# Designing an antibody against a BamD-like protein

The target is a bacterial outer membrane lipoprotein BamD-like domain-containing protein, possibly a single domain of it: MEGYLSKKEFRAFLEMGLARVAFMNKKWADAEQIYTRVVERYPDTSAAPEALYWRAVSHYKATNDHTVLGEVAEEFKQKYQDNIWAEKASVWGH

The starting binder is an antibody Fv: VH: EVQLVESGGGLVQPGGSLRLSCAASGFTLSSYYIHWVRQAPGKGLEWVAYIRTSFGRTSYADSVKGRFTISADTSKNTAYLQMNSLRAEDTAVYYCARLRGPSSLYRSFAYWGQGTLVTVSS VL: DIQMTQSPSSLSASVGDRVTITCRASQSIYTYVAWYQQKPGKAPKLLIYSADILYSGVPSRFSGSGSGTDFTLTISSLQPEDFATYYCQQGYSDPLTFGQGTKVEIK

The site is mostly helical and rich in acidic residues. At the start, the heavy chain meets target Glu71, Glu74 and Glu75, the light chain meets target Glu32 and Gln33, and both reach target Glu40. Numbering runs sequentially along each chain, without an antibody scheme.

All structures and binding changes here are computed predictions, not laboratory observations. Each mutant is built from, and compared with, the working design, the best so far.

## Mutant 1

Q: True or false: light-chain Y49R would outperform the working design in binding.

A: False, it is predicted to underperform. This framework tyrosine hydrogen-bonds to target Glu40 and rests against it. Arginine offers a salt bridge instead, which here apparently fails to repay the lost contacts.

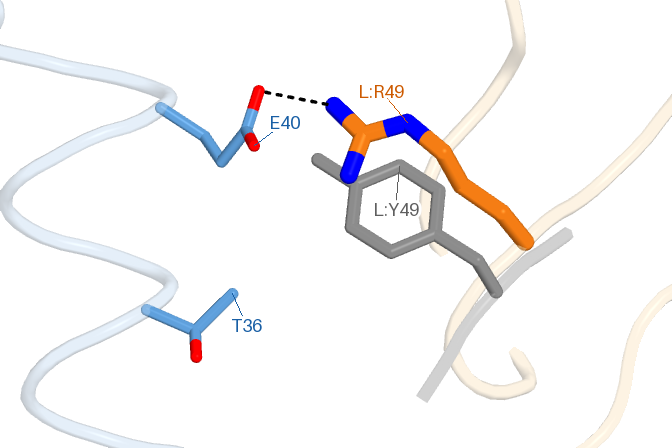
Light-chain Y49R beside target Thr36 and Glu40, with the old side chain gray, the new orange and target residues blue. Here and below, any dashes link polar atoms that lie close in one sampled model; the description keeps to bonds found in a majority of the models.

## Mutant 2

Q: How does heavy-chain Y33P + light-chain Y32I stack up?

A: Far behind in predicted binding. Proline loses the CDR-H1 tyrosine's hydrogen bond and packing with target Glu71. In CDR-L1, isoleucine lies against target Gln33, abandoning Glu32 and His59. The pose shifts and salt bridges from CDR-H2 break, but neither replacement can be blamed alone.

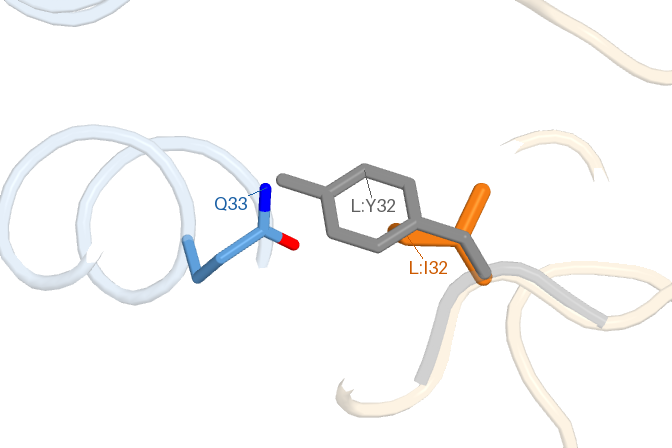
Light-chain Y32I near target Gln33, with the old binder overlaid on the new pose.

## Mutant 3

Q: Does the antibody bind better with light-chain Y30D + T31K?

A: No, it is predicted to bind far worse. The original CDR-L1 residues cover target Ala29 and hydrogen-bond to Gln33, respectively. The mutant yields no reliable pose, so what the charged side chains do is unknown.

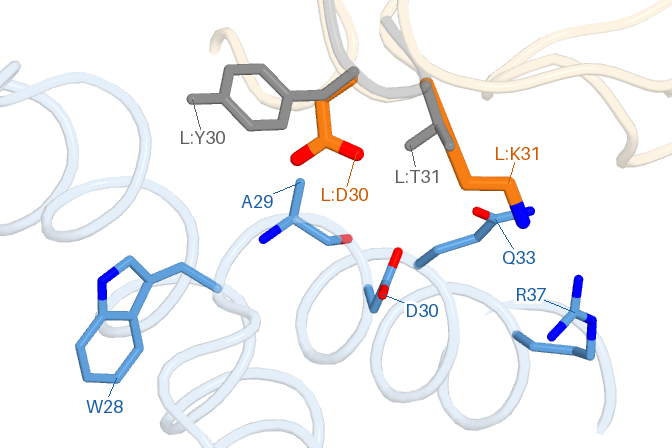
Light-chain Y30D + T31K, overlaid on the earlier pose, near target Ala29, Asp30 and Gln33.

## Mutant 4

Q: How is binding affected by light-chain Y49H?

A: Hardly at all, in the model. Histidine still rests against target Glu40 without the tyrosine's hydrogen bond, suggesting that this bond is dispensable while a ring remains. The working design stays unchanged.

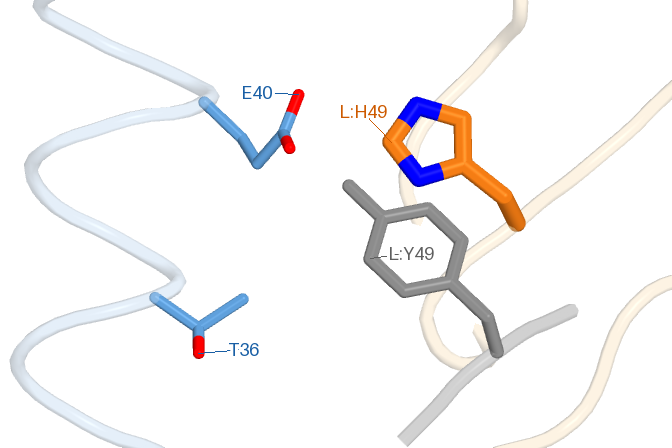
Light-chain Y49H beside target Thr36 and Glu40.

## Mutant 5

Q: Does heavy-chain S104K improve recognition of the target?

A: Yes, predicted recognition improves, and the replacement is kept. This CDR-H3 position retains its backbone hydrogen bond to target Glu71 but loses the side-chain one. Lysine forms no steady new contact, though its charge may suit the acidic surroundings. Nearby, heavy-chain Tyr106 gains a hydrogen bond to target Lys79, and heavy-chain Arg107 a salt bridge to target Glu32.

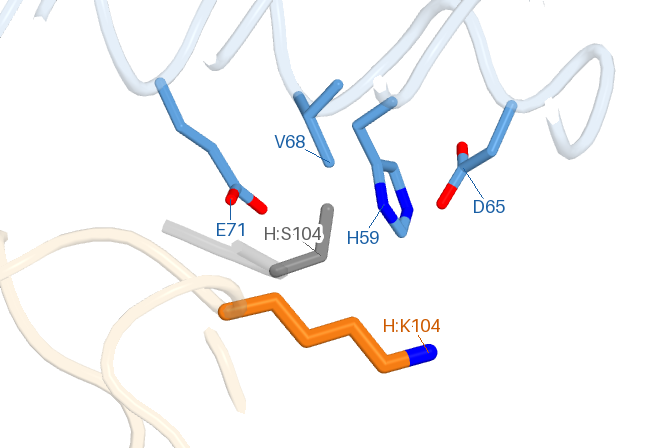
Heavy-chain S104K among target His59, Asp65, Val68 and Glu71.

## Mutant 6

Q: True or false: heavy-chain F55R + R107Y would bind better than the working design.

A: False, the prediction is worse. In CDR-H2, arginine pairs with target Glu74 and hydrogen-bonds to the Gly70 backbone, but loses phenylalanine's packing on Glu71. In CDR-H3, tyrosine gives up the salt bridge to target Glu32 and finds no lasting partner. Either loss could matter.

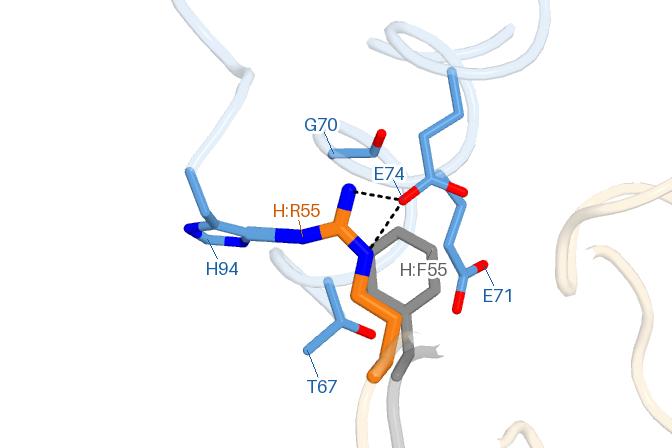
Heavy-chain F55R near target Gly70, Glu71 and Glu74.

## Mutant 7

Q: How does heavy-chain P102T + light-chain Y32N compare?

A: Roughly level in predicted binding, so neither is kept. The CDR-H3 proline rests on target Glu75, which threonine only grazes. Asparagine trades tyrosine's packing on target Gln33 for a hydrogen bond, while light-chain Thr31 loses its own bond there. Opposing effects could be cancelling.

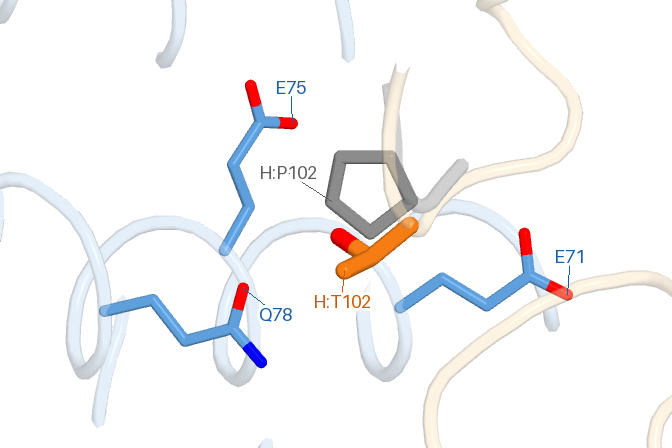
Heavy-chain P102T near target Glu71, Glu75 and Gln78.

## Mutant 8

Q: Is the target bound better with heavy-chain K104I + Y106P?

A: No, far worse by prediction. Isoleucine preserves the backbone bond to target Glu71 but removes a positive charge. Proline loses tyrosine's hydrogen bonds to target Glu75 and Lys79, along with its packing, and may also distort CDR-H3.

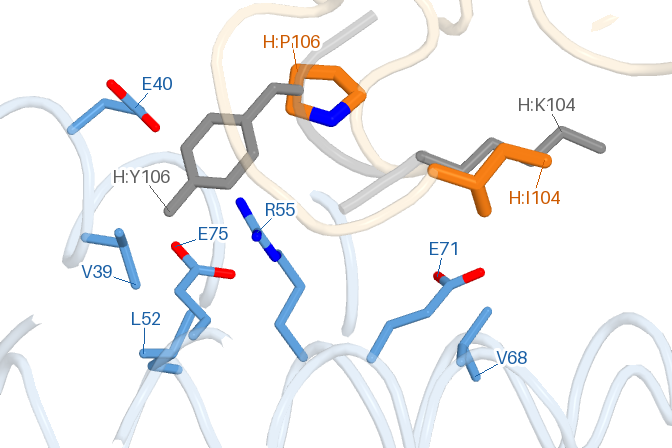
Heavy-chain K104I + Y106P near target Arg55, Glu71 and Glu75.

## Mutant 9

Q: What does heavy-chain R52V do to binding?

A: It weakens predicted binding. The CDR-H2 arginine forms a salt bridge with target Glu74, whereas short, uncharged valine makes no steady contact. This single replacement suggests that reach and positive charge matter here.

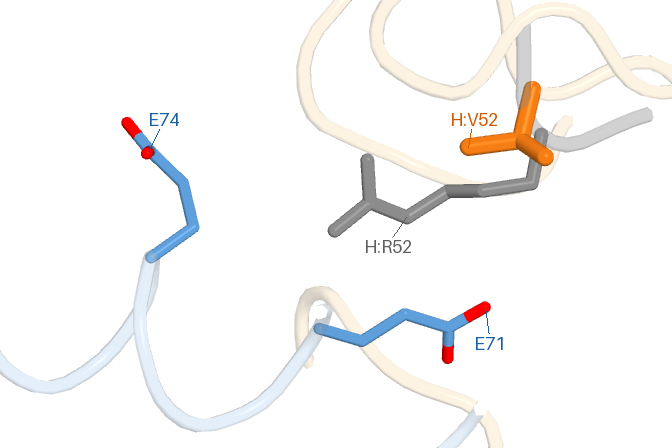
Heavy-chain R52V near target Glu71 and Glu74.

## Mutant 10

Q: Does heavy-chain P102R + light-chain D52T confer improved recognition?

A: No, modelled recognition worsens sharply. Arginine lies against target Gln78 rather than Glu75 and forms no salt bridge. In CDR-L2, threonine exchanges aspartate's salt bridge to target Arg41 for a hydrogen bond to Gln33. Making the binder more positive is evidently not enough.

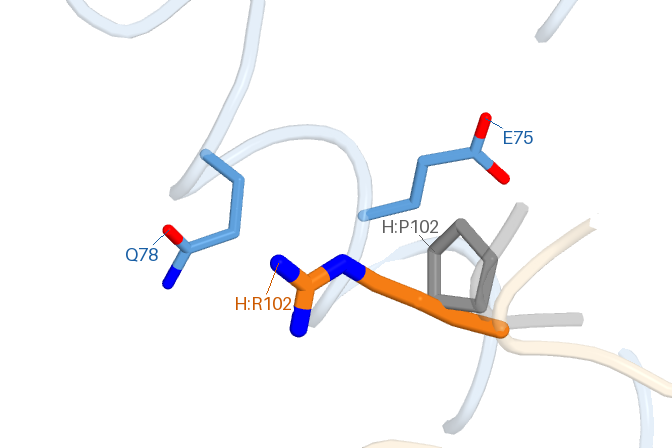
Heavy-chain P102R near target Glu75 and Gln78.

## Mutant 11

Q: True or false: light-chain Y49R + I53V would outperform the working design.

A: True, according to the prediction, and both are carried forward. Arginine keeps tyrosine's packing on target Glu40 and adds a salt bridge. In CDR-L2, valine still touches target Glu40 but releases Arg41, and light-chain Ser50 now meets that glutamate too.

Y49R alone fared worse in mutant 1. The smaller neighbor may make room for arginine, but heavy-chain S104K has also arrived since, so the cause is uncertain.

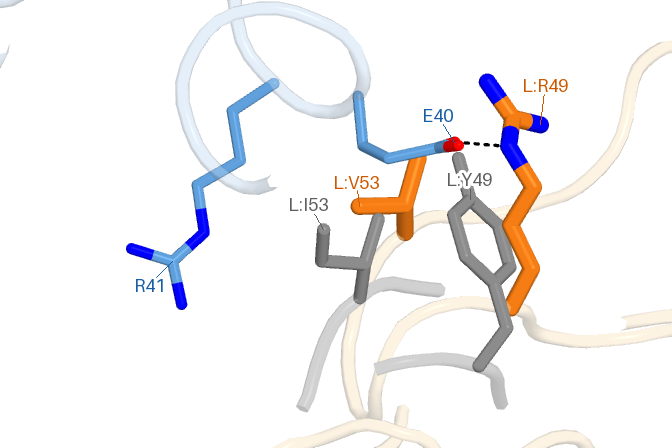
Light-chain Y49R + I53V beside target Glu40 and Arg41.

## Mutant 12

Q: How does light-chain Y32N stack up against the working design?

A: Behind it in predicted binding. Tyrosine spans target Gln33 and Thr36, while asparagine only hydrogen-bonds to Gln33, and light-chain Thr31 again loses its bond there. The ring's broad contact seems worth more, a cost that the partner replacement may have masked in mutant 7.

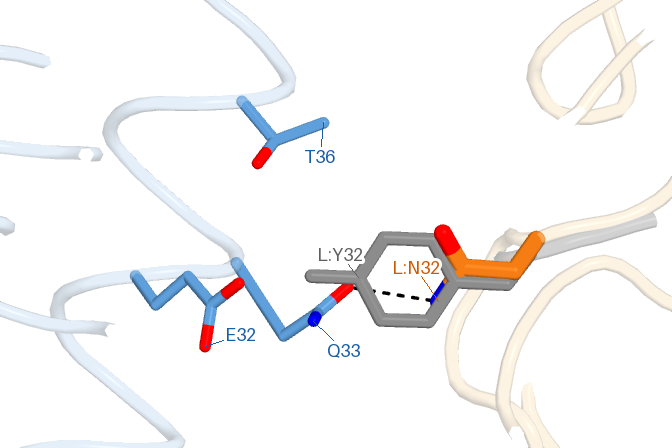
Light-chain Y32N near target Glu32, Gln33 and Thr36.

## Mutant 13

Q: Does the antibody bind better with heavy-chain Y106V + light-chain D94N?

A: No, it is expected to bind far worse. Valine loses tyrosine's hold on target Glu75 and Lys79 and merely brushes Glu40 and Arg55. The CDR-L3 position has no steady target contact before or after, making the tyrosine's loss the likelier, though unproven, cause.

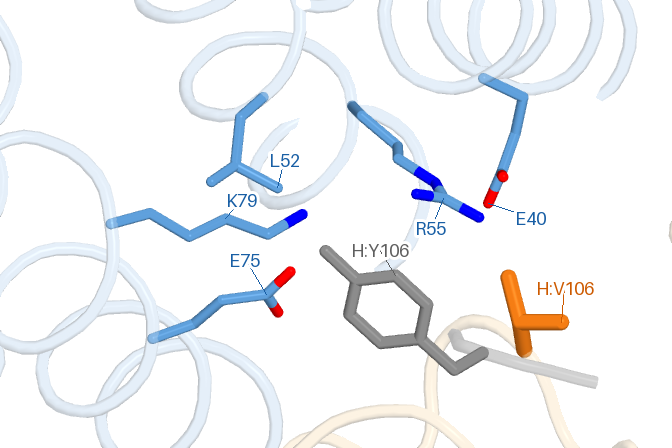
Heavy-chain Y106V near target Arg55, Glu75 and Lys79.

## Mutant 14

Q: How is binding affected by heavy-chain S54A + F55L?

A: Very negatively, in the model. Phenylalanine spreads across target Thr67, Gly70, Glu71 and Glu74, while leucine reaches only Glu71. Alanine loses serine's faint touch on target Glu74, and neighboring salt bridges break. A flat ring probably suits the exposed helix face at glycine.

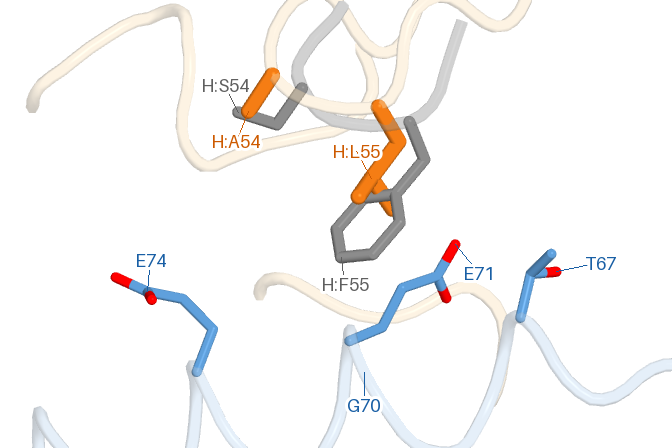
Heavy-chain S54A + F55L near target Thr67, Gly70, Glu71 and Glu74.

## Mutant 15

Q: Does heavy-chain Y106L improve recognition?

A: No, predicted recognition worsens. Leucine cannot make tyrosine's hydrogen bonds to target Glu75 and Lys79, and only skims the surface. This replacement isolates the position, suggesting that hydrophobic bulk cannot stand in for a ring with a hydroxyl.

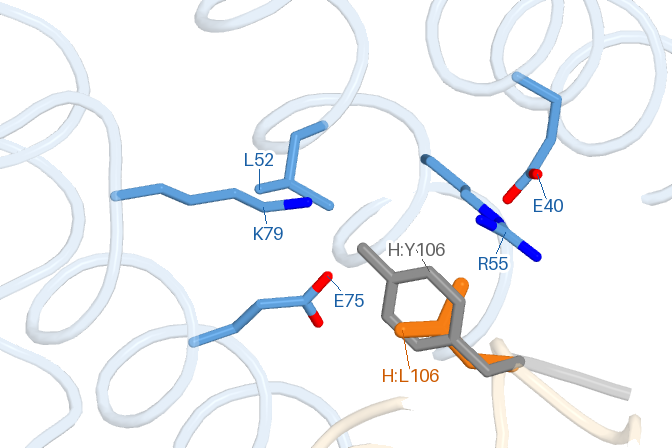
Heavy-chain Y106L near target Arg55, Glu75 and Lys79.

## Mutant 16

Q: True or false: heavy-chain Y32L + light-chain Y32L would bind better than the working design.

A: False, predicted binding falls. The heavy-chain leucine loses a hydrogen bond from CDR-H1 to target Gln78. The light-chain leucine makes only glancing contact with target Gln33 and Thr36. Their shares of the decline cannot be separated.

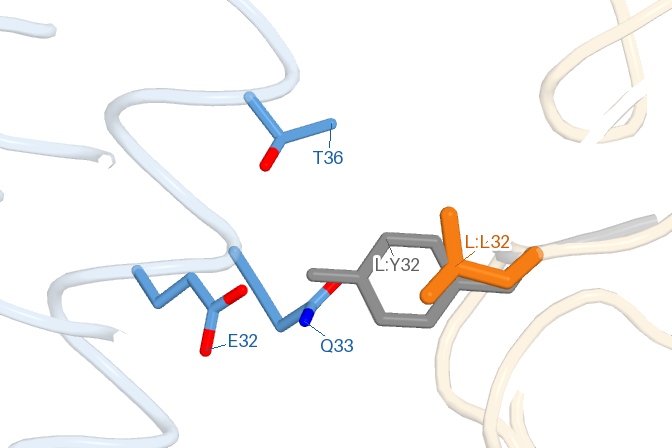
Light-chain Y32L near target Glu32, Gln33 and Thr36.

## Mutant 17

Q: How does heavy-chain S103E + light-chain S50D compare?

A: Far behind in computed binding. The serines rest against target Glu71 and Glu40, respectively. The new glutamate pairs with target Arg55 but sits close to Glu75, the aspartate loses contact with Glu40, and the pose shifts. Repulsion between acids is a plausible reason.

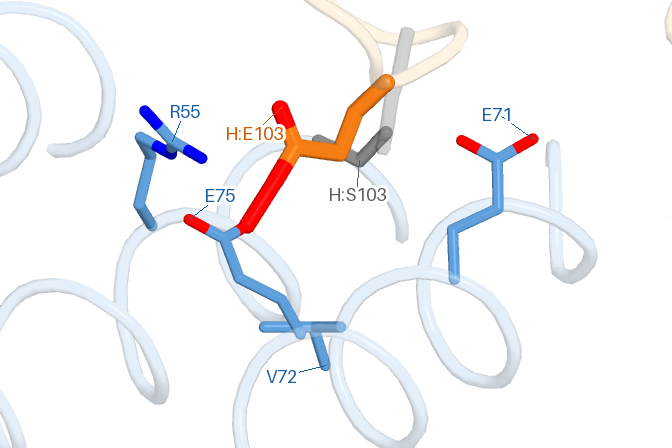
Heavy-chain S103E among target Arg55, Glu71, Val72 and Glu75.

## Mutant 18

Q: Does the antibody bind better with heavy-chain P102T + light-chain L96Y?

A: Yes, better by prediction, and both are kept. Where proline leans on target Glu75, threonine now hydrogen-bonds to the backbone of Glu71 and Glu75 and lies against Glu74. The CDR-L3 position has no steady target contact either way, but might help position CDR-H3. Threonine made no such bonds in mutant 7, so the credit stays with the pair.

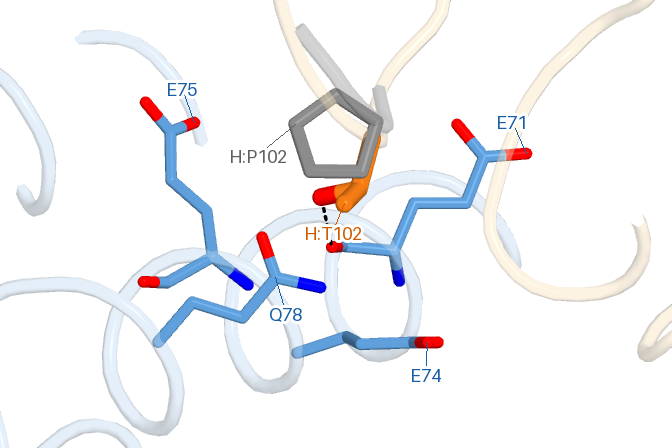
Heavy-chain P102T near target Glu71, Glu74, Glu75 and Gln78.

## What the target wants

The best design is mutant 18, carrying heavy-chain P102T + S104K and light-chain Y49R + I53V + L96Y. It has a confidently modelled interface and is predicted to bind far better than the start.

Its sequence: VH: EVQLVESGGGLVQPGGSLRLSCAASGFTLSSYYIHWVRQAPGKGLEWVAYIRTSFGRTSYADSVKGRFTISADTSKNTAYLQMNSLRAEDTAVYYCARLRGTSKLYRSFAYWGQGTLVTVSS VL: DIQMTQSPSSLSASVGDRVTITCRASQSIYTYVAWYQQKPGKAPKLLIRSADVLYSGVPSRFSGSGSGTDFTLTISSLQPEDFATYYCQQGYSDPYTFGQGTKVEIK

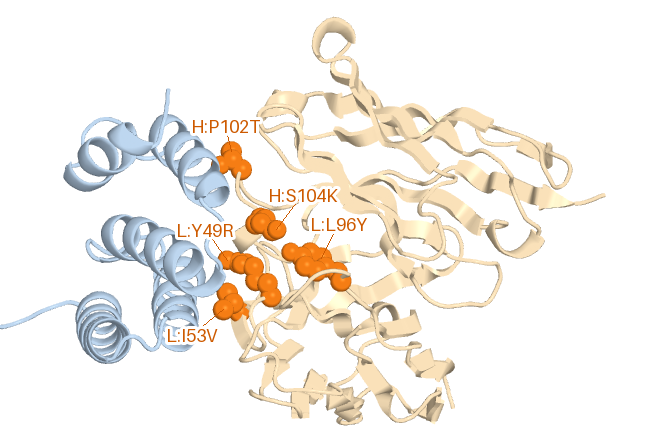
The final complex, with the target pale blue, the binder pale orange and side chains that differ from the start as orange spheres.

Along the target's acidic stretch from Asp65 to Glu75, the predictions favor positive charge at heavy-chain Arg52 and Lys104, and aromatic rings at heavy-chain Tyr106 and probably Phe55. Heavy-chain Tyr33 and Arg57 also hold target Glu71, and heavy-chain Leu105 lies against target Arg55, His59 and Val68, though none is tested alone.

On the other side, they favor light-chain Tyr32 over target Gln33 and Thr36, and light-chain Arg49 at target Glu40 when accompanied by light-chain Val53. Heavy-chain Thr102 is likewise favored in company, with light-chain Tyr96.

The predictions discourage trading contacting rings for aliphatic side chains or proline, and adding acids beside the target's glutamates. A new salt bridge is no guarantee of better predicted binding, particularly when it costs existing packing.